# Editing a minibinder against an OsmC family protein

The target is an OsmC family protein from Actinomycetes. Its site combines an exposed β-strand, a neighboring helix rich in glycine and alanine, and a short polar loop. The binder is a 63-residue miniprotein whose first strand pairs with the target's strand while the rest of its sheet covers the helix. All structures and binding effects here come from computation, and none is an experimental finding.

Target sequence: MGVRDEVAAHYRLADGDYIPATTTLDYLVGAIAGCLAGTFGGRLAALGQSASDGALVTEATGELVVADGVIRVRSVDLRYELKIADGIDAAKVRRAHETHARFCPVAQSVKDSIEINTHLEIVTPKA

Starting binder: MEKRYRIHVLTKFLSSEKEMEEALELAKEEKKKNPDVKVLLIPMFMGGNFGYMFMLITREEVN

Computed backbone of the complex, before any changes:
């Protein structure tokens, strides 16, 4: 058995018996992404920028590794795509992005074990 | 070549019934393509406004 299906191998499951419940790491990455997005969204709201109606979309990617025989999350890269409304100060939005992770309880709880990087892309109407 | 996995999370903030219906339809379509997809809809206040954090969580096999 190689490293194929590393999560299944960690729990010693056959391919046909793989059950999503053995993938609790999915919920860990989800919690990191959800906390960061919620924290950033709250800071956007304070600036008058809505996160709803497709204005803020978040895509996060968690990388898994096997360390000391245990599969774990090594890193989470999170990309925000934000449609900024007219009159919103983009510099304030970028500063809110640069500092928001410090106010995210989940990110702070895991920052010494999981590398977290966030990126912001501001989408504006074409001229 | 060793198999590796990545966990993908898509999040959106939903503030209306229409947005919720669209998000759940997206989740149904994703379930057809990826039966192991996890769907979360978490009540949330954001700047004093009630809404939902919608999340789709999937796995990708990478070579």
């Amino acid at each position: 058995m190689g490293v194929r299906d590393e999560v299944a191998a960690h729990y010693r499951l056959a391919d046909g018996d793989y059950i999503p419940a053995t993938t609790t790491l999915d919920y860990l990455v989800g919690a990191i992404a959800g906390c960061l997005a919620g924290t950033f969204g709250g800071r956007l709201a304070a600036l008058g920028q809505s996160a709803s109606d497709g204005a803020l979309v978040t895509e996060a990617t968690g990388e898994l590794v096997v360390a000391d025989g245990v599969i774990r999350v090594r890193s989470v890269d999170l990309r925000y795509e934000l449609k900024i409304a007219d009159g919103i100060d983009a510099a304030k939005v970028r500063r809110a992005h640069e500092t928001h992770a410090r106010f995210c309880p989940v990110a702070q709880s895991v920052k010494d074990s999981i590398e977290i990087n966030t990126h912001l892309e501001i989408v504006t109407p074409k001229a | 070549m060793e198999k590796r996995y990545r966990i993908h999370v898509l999040t959106k903030f939903l503030s209306s019934e229409k947005e919720m219906e669209e998000a759940l339809e997206l989740a149904k379509e994703e379930k057809k393509k990826n039966p192991d997809v996890k769907v979360l809809l978490i009540p949330m206040f954001m700047g004093g406004n009630f809404g939902y954090m919608f999340m789709l969580i999937t796995r990708e096999e990478v070579n």

Each mutant is built from and compared with the template, meaning the best design so far, which at first is the starting binder.

## The edges of the interface

M46->I is predicted to be tolerated. Methionine on the binder's second strand rests against the target's G41, whereas the shorter, branched isoleucine finds no steady partner. That contact appears dispensable, but with nothing gained the template stays.

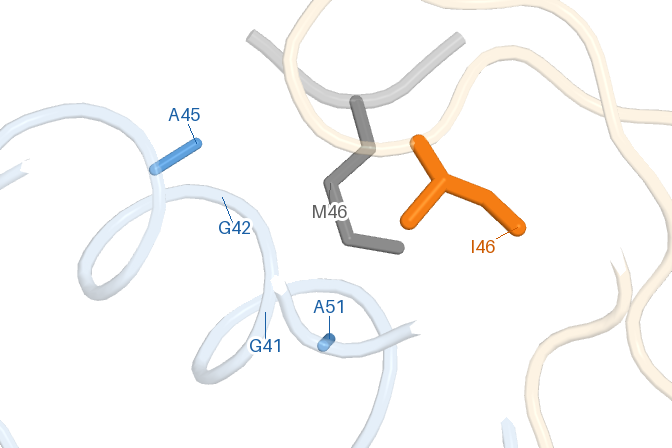
M46->I near the target's G41, G42 and A45, with the old side chain in gray, the new one in orange and target residues in blue. The close-ups each come from a single predicted structure, whose polar contacts are dashed; the discussion ignores those that don't recur across predictions.

E2->F/T11->S leaves the modelled interaction about the same and is not kept. Neither residue at binder position 2 holds on to the target. Serine at 11 preserves backbone pairing and packing with the target's T58 but loses threonine's additional hydrogen bond, which suggests that bond matters little.

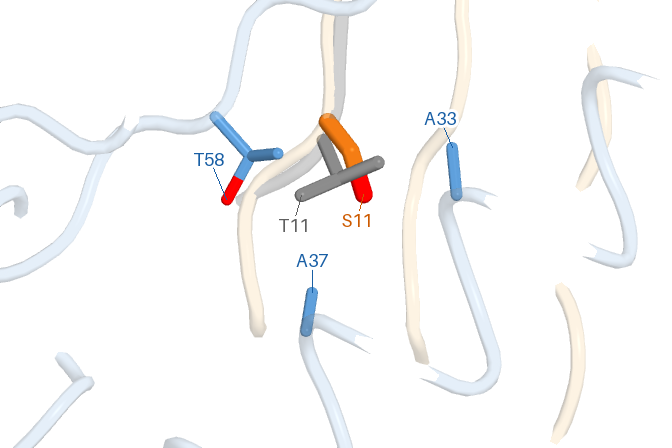
T11->S beside the target's A33, A37 and T58.

K3->N is neither favored nor disfavored by the calculation. This binder loop position has no lasting target contact with either side chain, so the charge probably had little to do there. The template keeps lysine.

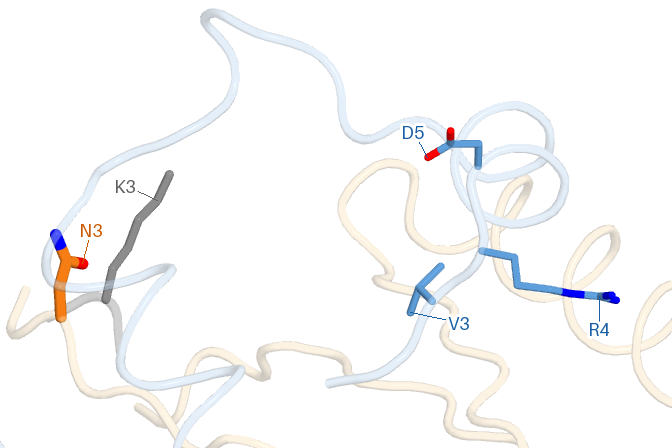
K3->N with the target's V3, R4 and D5.

S15->D is predicted to strengthen binding and becomes the template. In the loop after the binder's first strand, both residues hydrogen-bond to the target's S52. A carboxylate may be the better acceptor, and the binder's T11 also gains packing against the target's A33, though the contacts do not settle the cause.

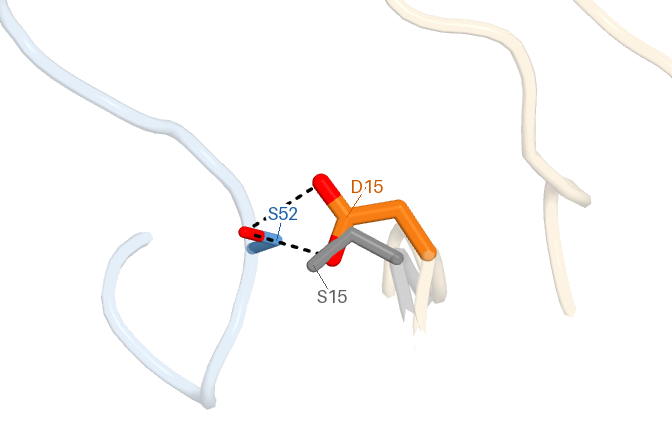
S15->D next to the target's S52.

E2->D makes no appreciable difference to predicted binding. In the current template, the binder's E2 leans on the target's V66, and the shorter aspartate lets go at no evident cost. The edit is dropped.

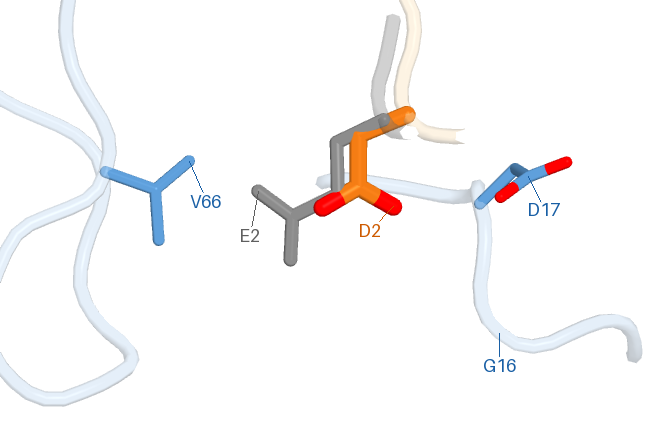
E2->D with the target's G16, D17 and V66.

## The paired strand and its flanks

H8->Q/M46->E is disfavored by the calculation. On the binder's first strand, glutamine turns histidine's glancing contact into packing and a hydrogen bond with the target's T61. Glutamate at 46, meanwhile, trades the target's G38 and G41 for G42. A charge against this glycine-rich surface may be costly, since nothing there compensates for the water it sheds, but the two effects cannot be separated.

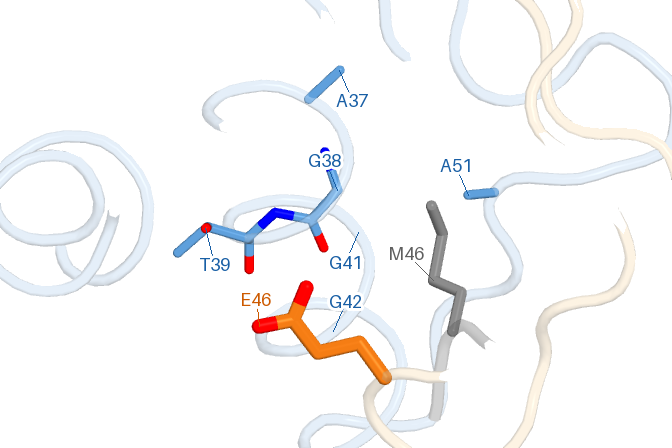
M46->E over the target's G38, G41 and G42.

With R6->D/E19->K, the modelled interaction gets weaker. Aspartate at binder position 6 gives up arginine's salt bridge to the target's E63, retaining only packing on T61. Lysine in the binder's helix removes a like-charge pairing with the target's D53, but also loses the hydrogen bond to its backbone. Either loss could be responsible, and neither edit is kept.

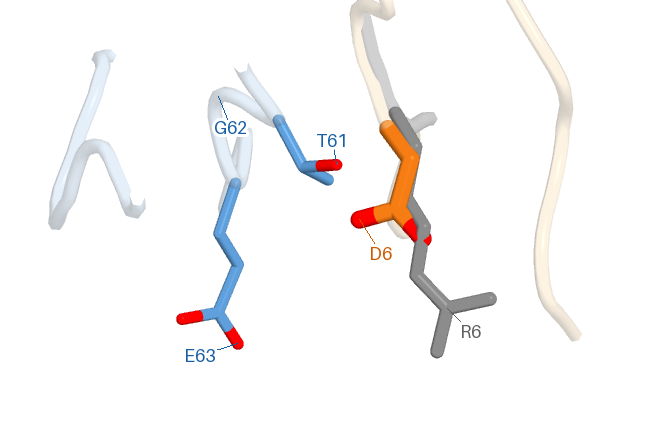
R6->D facing the target's T61, G62 and E63.

E2->N is predicted to be tolerated, without displacing the template. Like aspartate, asparagine releases the target's V66, and the binder's Y5 also stops packing on the target's L64. The binder's tip seems indifferent to charge at this position.

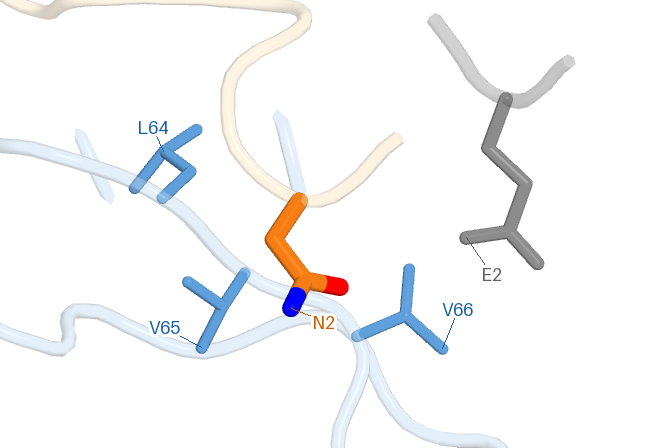
E2->N near the target's L64, V65 and V66, with the old binder laid onto the new pose.

R6->Q/I7->V is more likely to bind, by the model, and both edits are carried forward. Glutamine replaces the salt bridge to the target's E63 with a hydrogen bond. Valine loses the target's L25 but still packs on D26, V29 and L64 and pairs with the backbone of G62. The smaller side chain may let the strand seat more comfortably, although neither edit is tested alone.

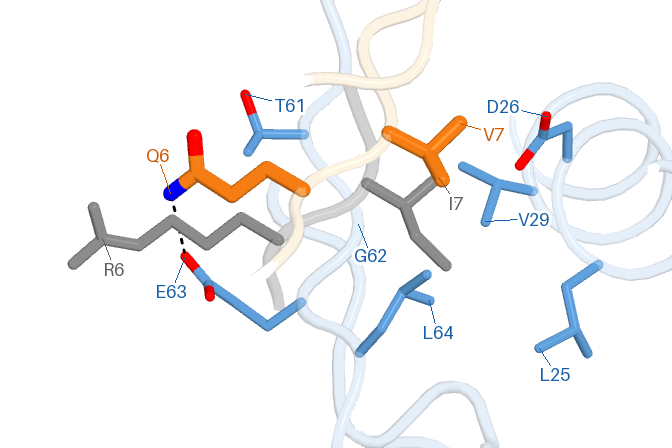
R6->Q/I7->V among the target's L25, D26, V29, E63 and L64.

E19->Q/I57->L is predicted to weaken binding, so the template stands. Glutamine keeps the hydrogen bond to the backbone of the target's D53 and removes that charge repulsion, but stops touching S52. On the binder's third strand, leucine adds the target's Y27 to its contact with D26, while the binder's K38 loses its packing on D26. These small exchanges offer no clear explanation.

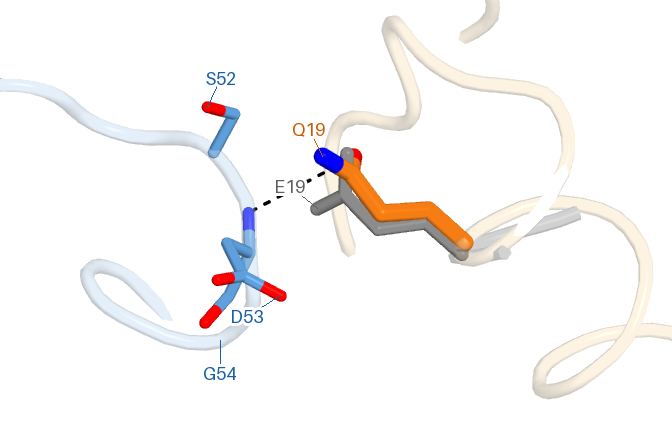
E19->Q beside the target's S52, D53 and G54.

## Between the target's strand and helix

Y5->W/T11->I is favored by the calculation and becomes the template. Both positions lie on the binder's first strand and keep their backbone hydrogen bonds. Tyrosine packed only on the target's L64, while the broader tryptophan also covers V66 and I71. Isoleucine gives up threonine's extra hydrogen bond to the target's T58 and reaches across to A33 and A37. The binder's F13 also settles onto the target's A37 and G38, although the binder's M46 and M53 each lose some helix contact. Better burial of nonpolar surface plausibly explains the gain, with each edit's share unknown.

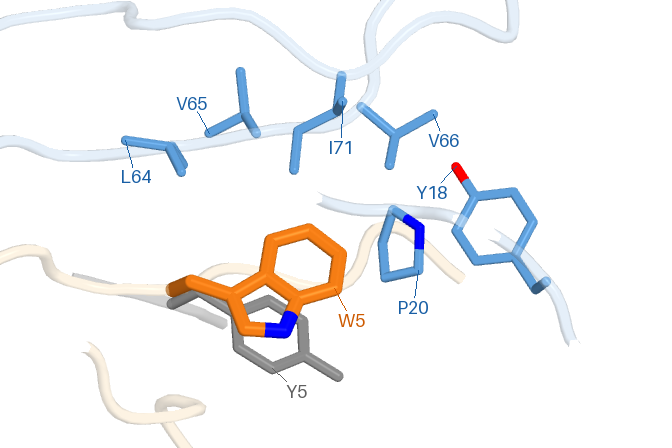
Y5->W against the target's L64, V66 and I71.

K12->R has a neutral predicted effect and is not adopted. Both side chains merely graze the target's L56 and V57, so exchanging one positive group for another on this strand changes little.

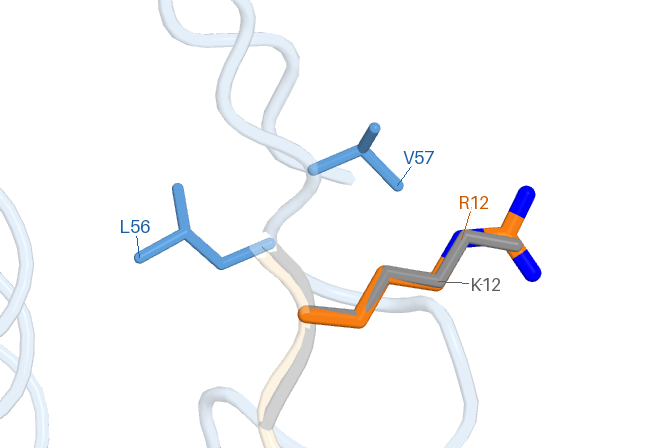
K12->R near the target's L56 and V57.

L10->F/R59->K is about as likely to bind as the template, by the model, and is set aside. Phenylalanine packs on the target's V57 and E59, which leucine only brushed. Lysine on the binder's third strand preserves arginine's salt bridge to the target's D26 and still hydrogen-bonds to T22. Either positive residue seems adequate, and the added aromatic contact brings no net benefit.

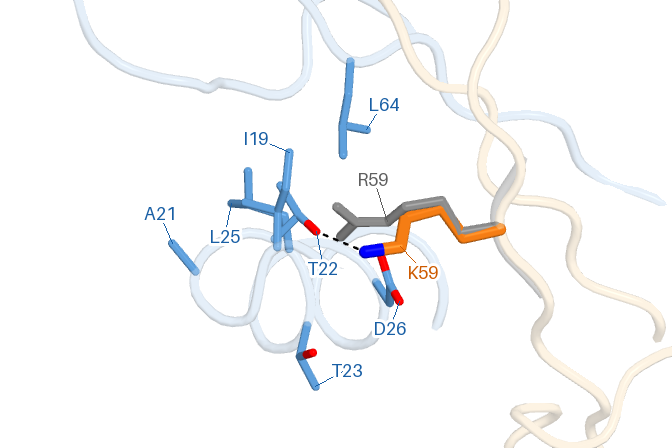
R59->K beside the target's T22, T23 and D26.

## Polar partners and the helix face

Q6->T/D15->L is predicted to be damaging. Threonine still touches the target's T61 but no longer reaches E63. Leucine lies against the target's S52, yet its side chain cannot make aspartate's hydrogen bond. Each edit removes a polar link, which probably explains why the template remains ahead.

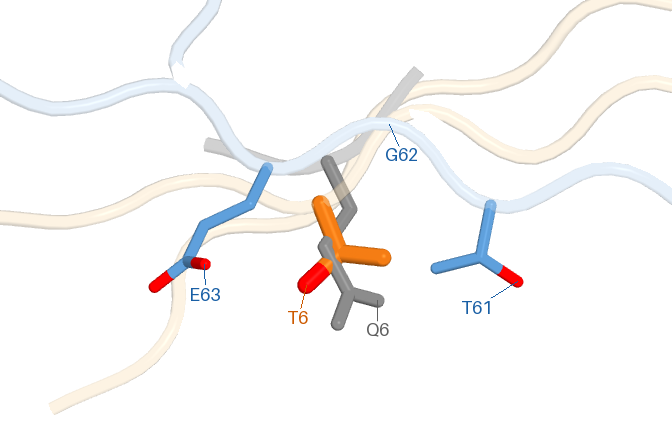
Q6->T opposite the target's T61, G62 and E63.

I11->K/K38->F is strongly disfavored by the calculation and is discarded. The model cannot place this binder reliably, so only the old contacts can guide us. The binder's I11 sat against the target's A33 and A37, a nonpolar spot that should suit lysine poorly. The binder's K38 formed a salt bridge with the target's D26, which phenylalanine cannot supply. Either change, or both, could account for the large drop.

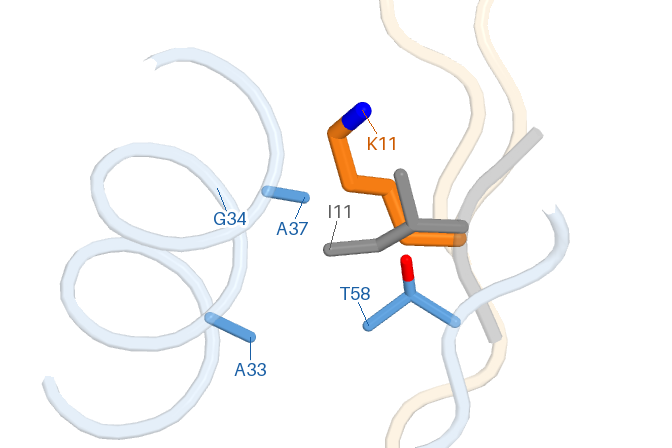
I11->K with the target's A33, G34, A37 and T58.

For E2->T/Q6->G, the modelled interaction gets weaker, and the template is unchanged. Binder position 2 loses only a faint touch on the target's V66. Glycine abandons glutamine's contacts with the target's T61 and E63, and its flexibility tends to destabilize strands. Because earlier edits at position 2 were tolerated, glycine is the likelier cause.

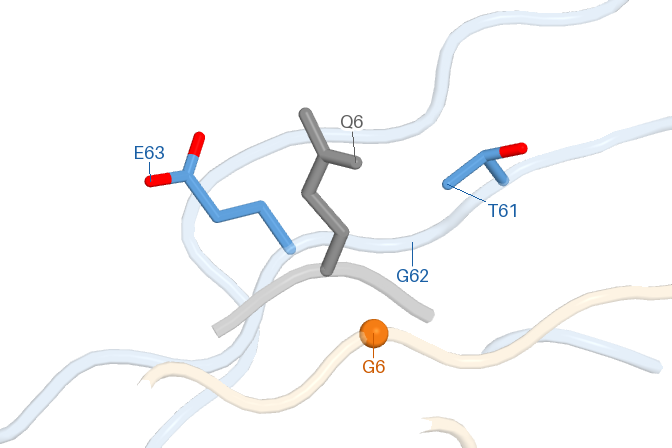
Q6->G alongside the target's T61, G62 and E63.

I11->M/M46->S is less likely to bind, by the model, and is not kept. Methionine retains isoleucine's partners, the target's A33, A37 and T58, but the binder's nearby V9 loses its packing on the target's V29 and A33. Serine at 46 releases the target's G41, a loss tolerated earlier with isoleucine. The longer methionine may disturb the strand's fit, though serine could contribute too.

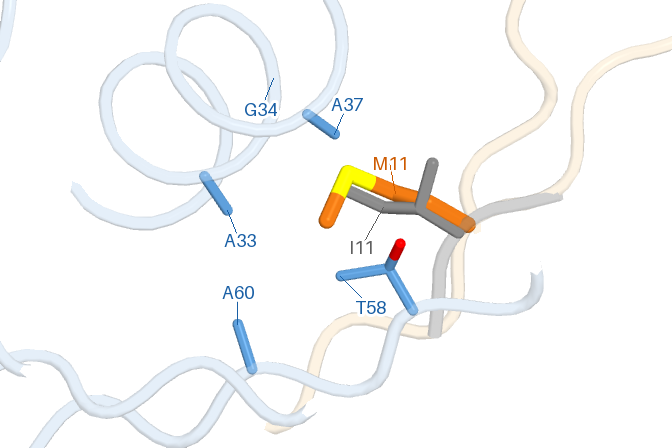
I11->M among the target's A33, A37, T58 and A60.

R4->T/Q6->R is predicted to leave binding essentially unchanged, so the template holds. Threonine on the binder's first strand removes a positive charge near the target's R74 but gives up most of the packing on V65. Arginine at 6 restores the salt bridge to the target's E63. Unless the edits offset each other, arginine and glutamine serve similarly there, hinting that valine at 7 mattered in the earlier gain.

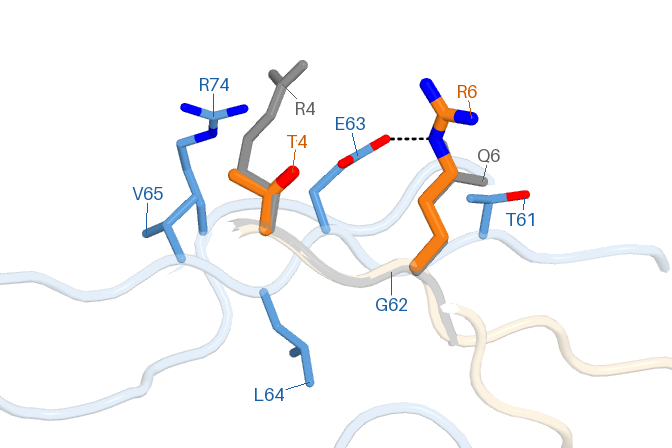
R4->T/Q6->R near the target's T61, E63, V65 and R74.

## The assembled interface

The best design carries Y5->W/R6->Q/I7->V/T11->I/S15->D. It is predicted to bind far better than the starting binder, and the model is confident of its interface.

Final binder: MEKRWQVHVLIKFLDSEKEMEEALELAKEEKKKNPDVKVLLIPMFMGGNFGYMFMLITREEVN

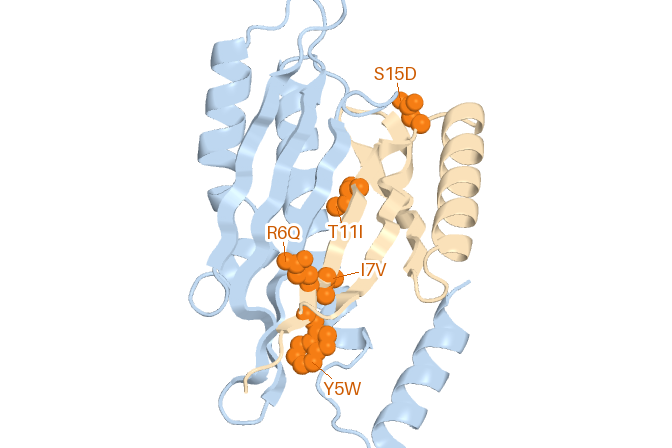
The final complex, with the target in pale blue, the binder in pale orange and side chains that differ from the start as orange spheres.

The predictions favor a binder strand that pairs with the target's T58, A60, G62 and L64 and presents well-fitted nonpolar side chains. In the best design, tryptophan at binder position 5 covers the target's L64, V66 and I71. Compact, branched residues at 7, 9 and 11 meet the helix at V29, A33 and A37, with the binder's F13 extending the packing to the target's G38.

Around this core, the favored designs have glutamine or arginine at binder position 6, long enough to reach the target's E63, and aspartate at 15 for the target's S52. They also keep the binder's E19 at the target's D53 backbone, and positive residues at 38 and 59 beside the target's D26. Binder positions 2, 3 and 12 tolerate the substitutions tried.

The calculations argue against short side chains at 6, leucine at 15, lysine or methionine at 11, glutamate or serine at 46, and removing the charge at 38. Each warning comes from a paired edit, so the individual blame remains an inference.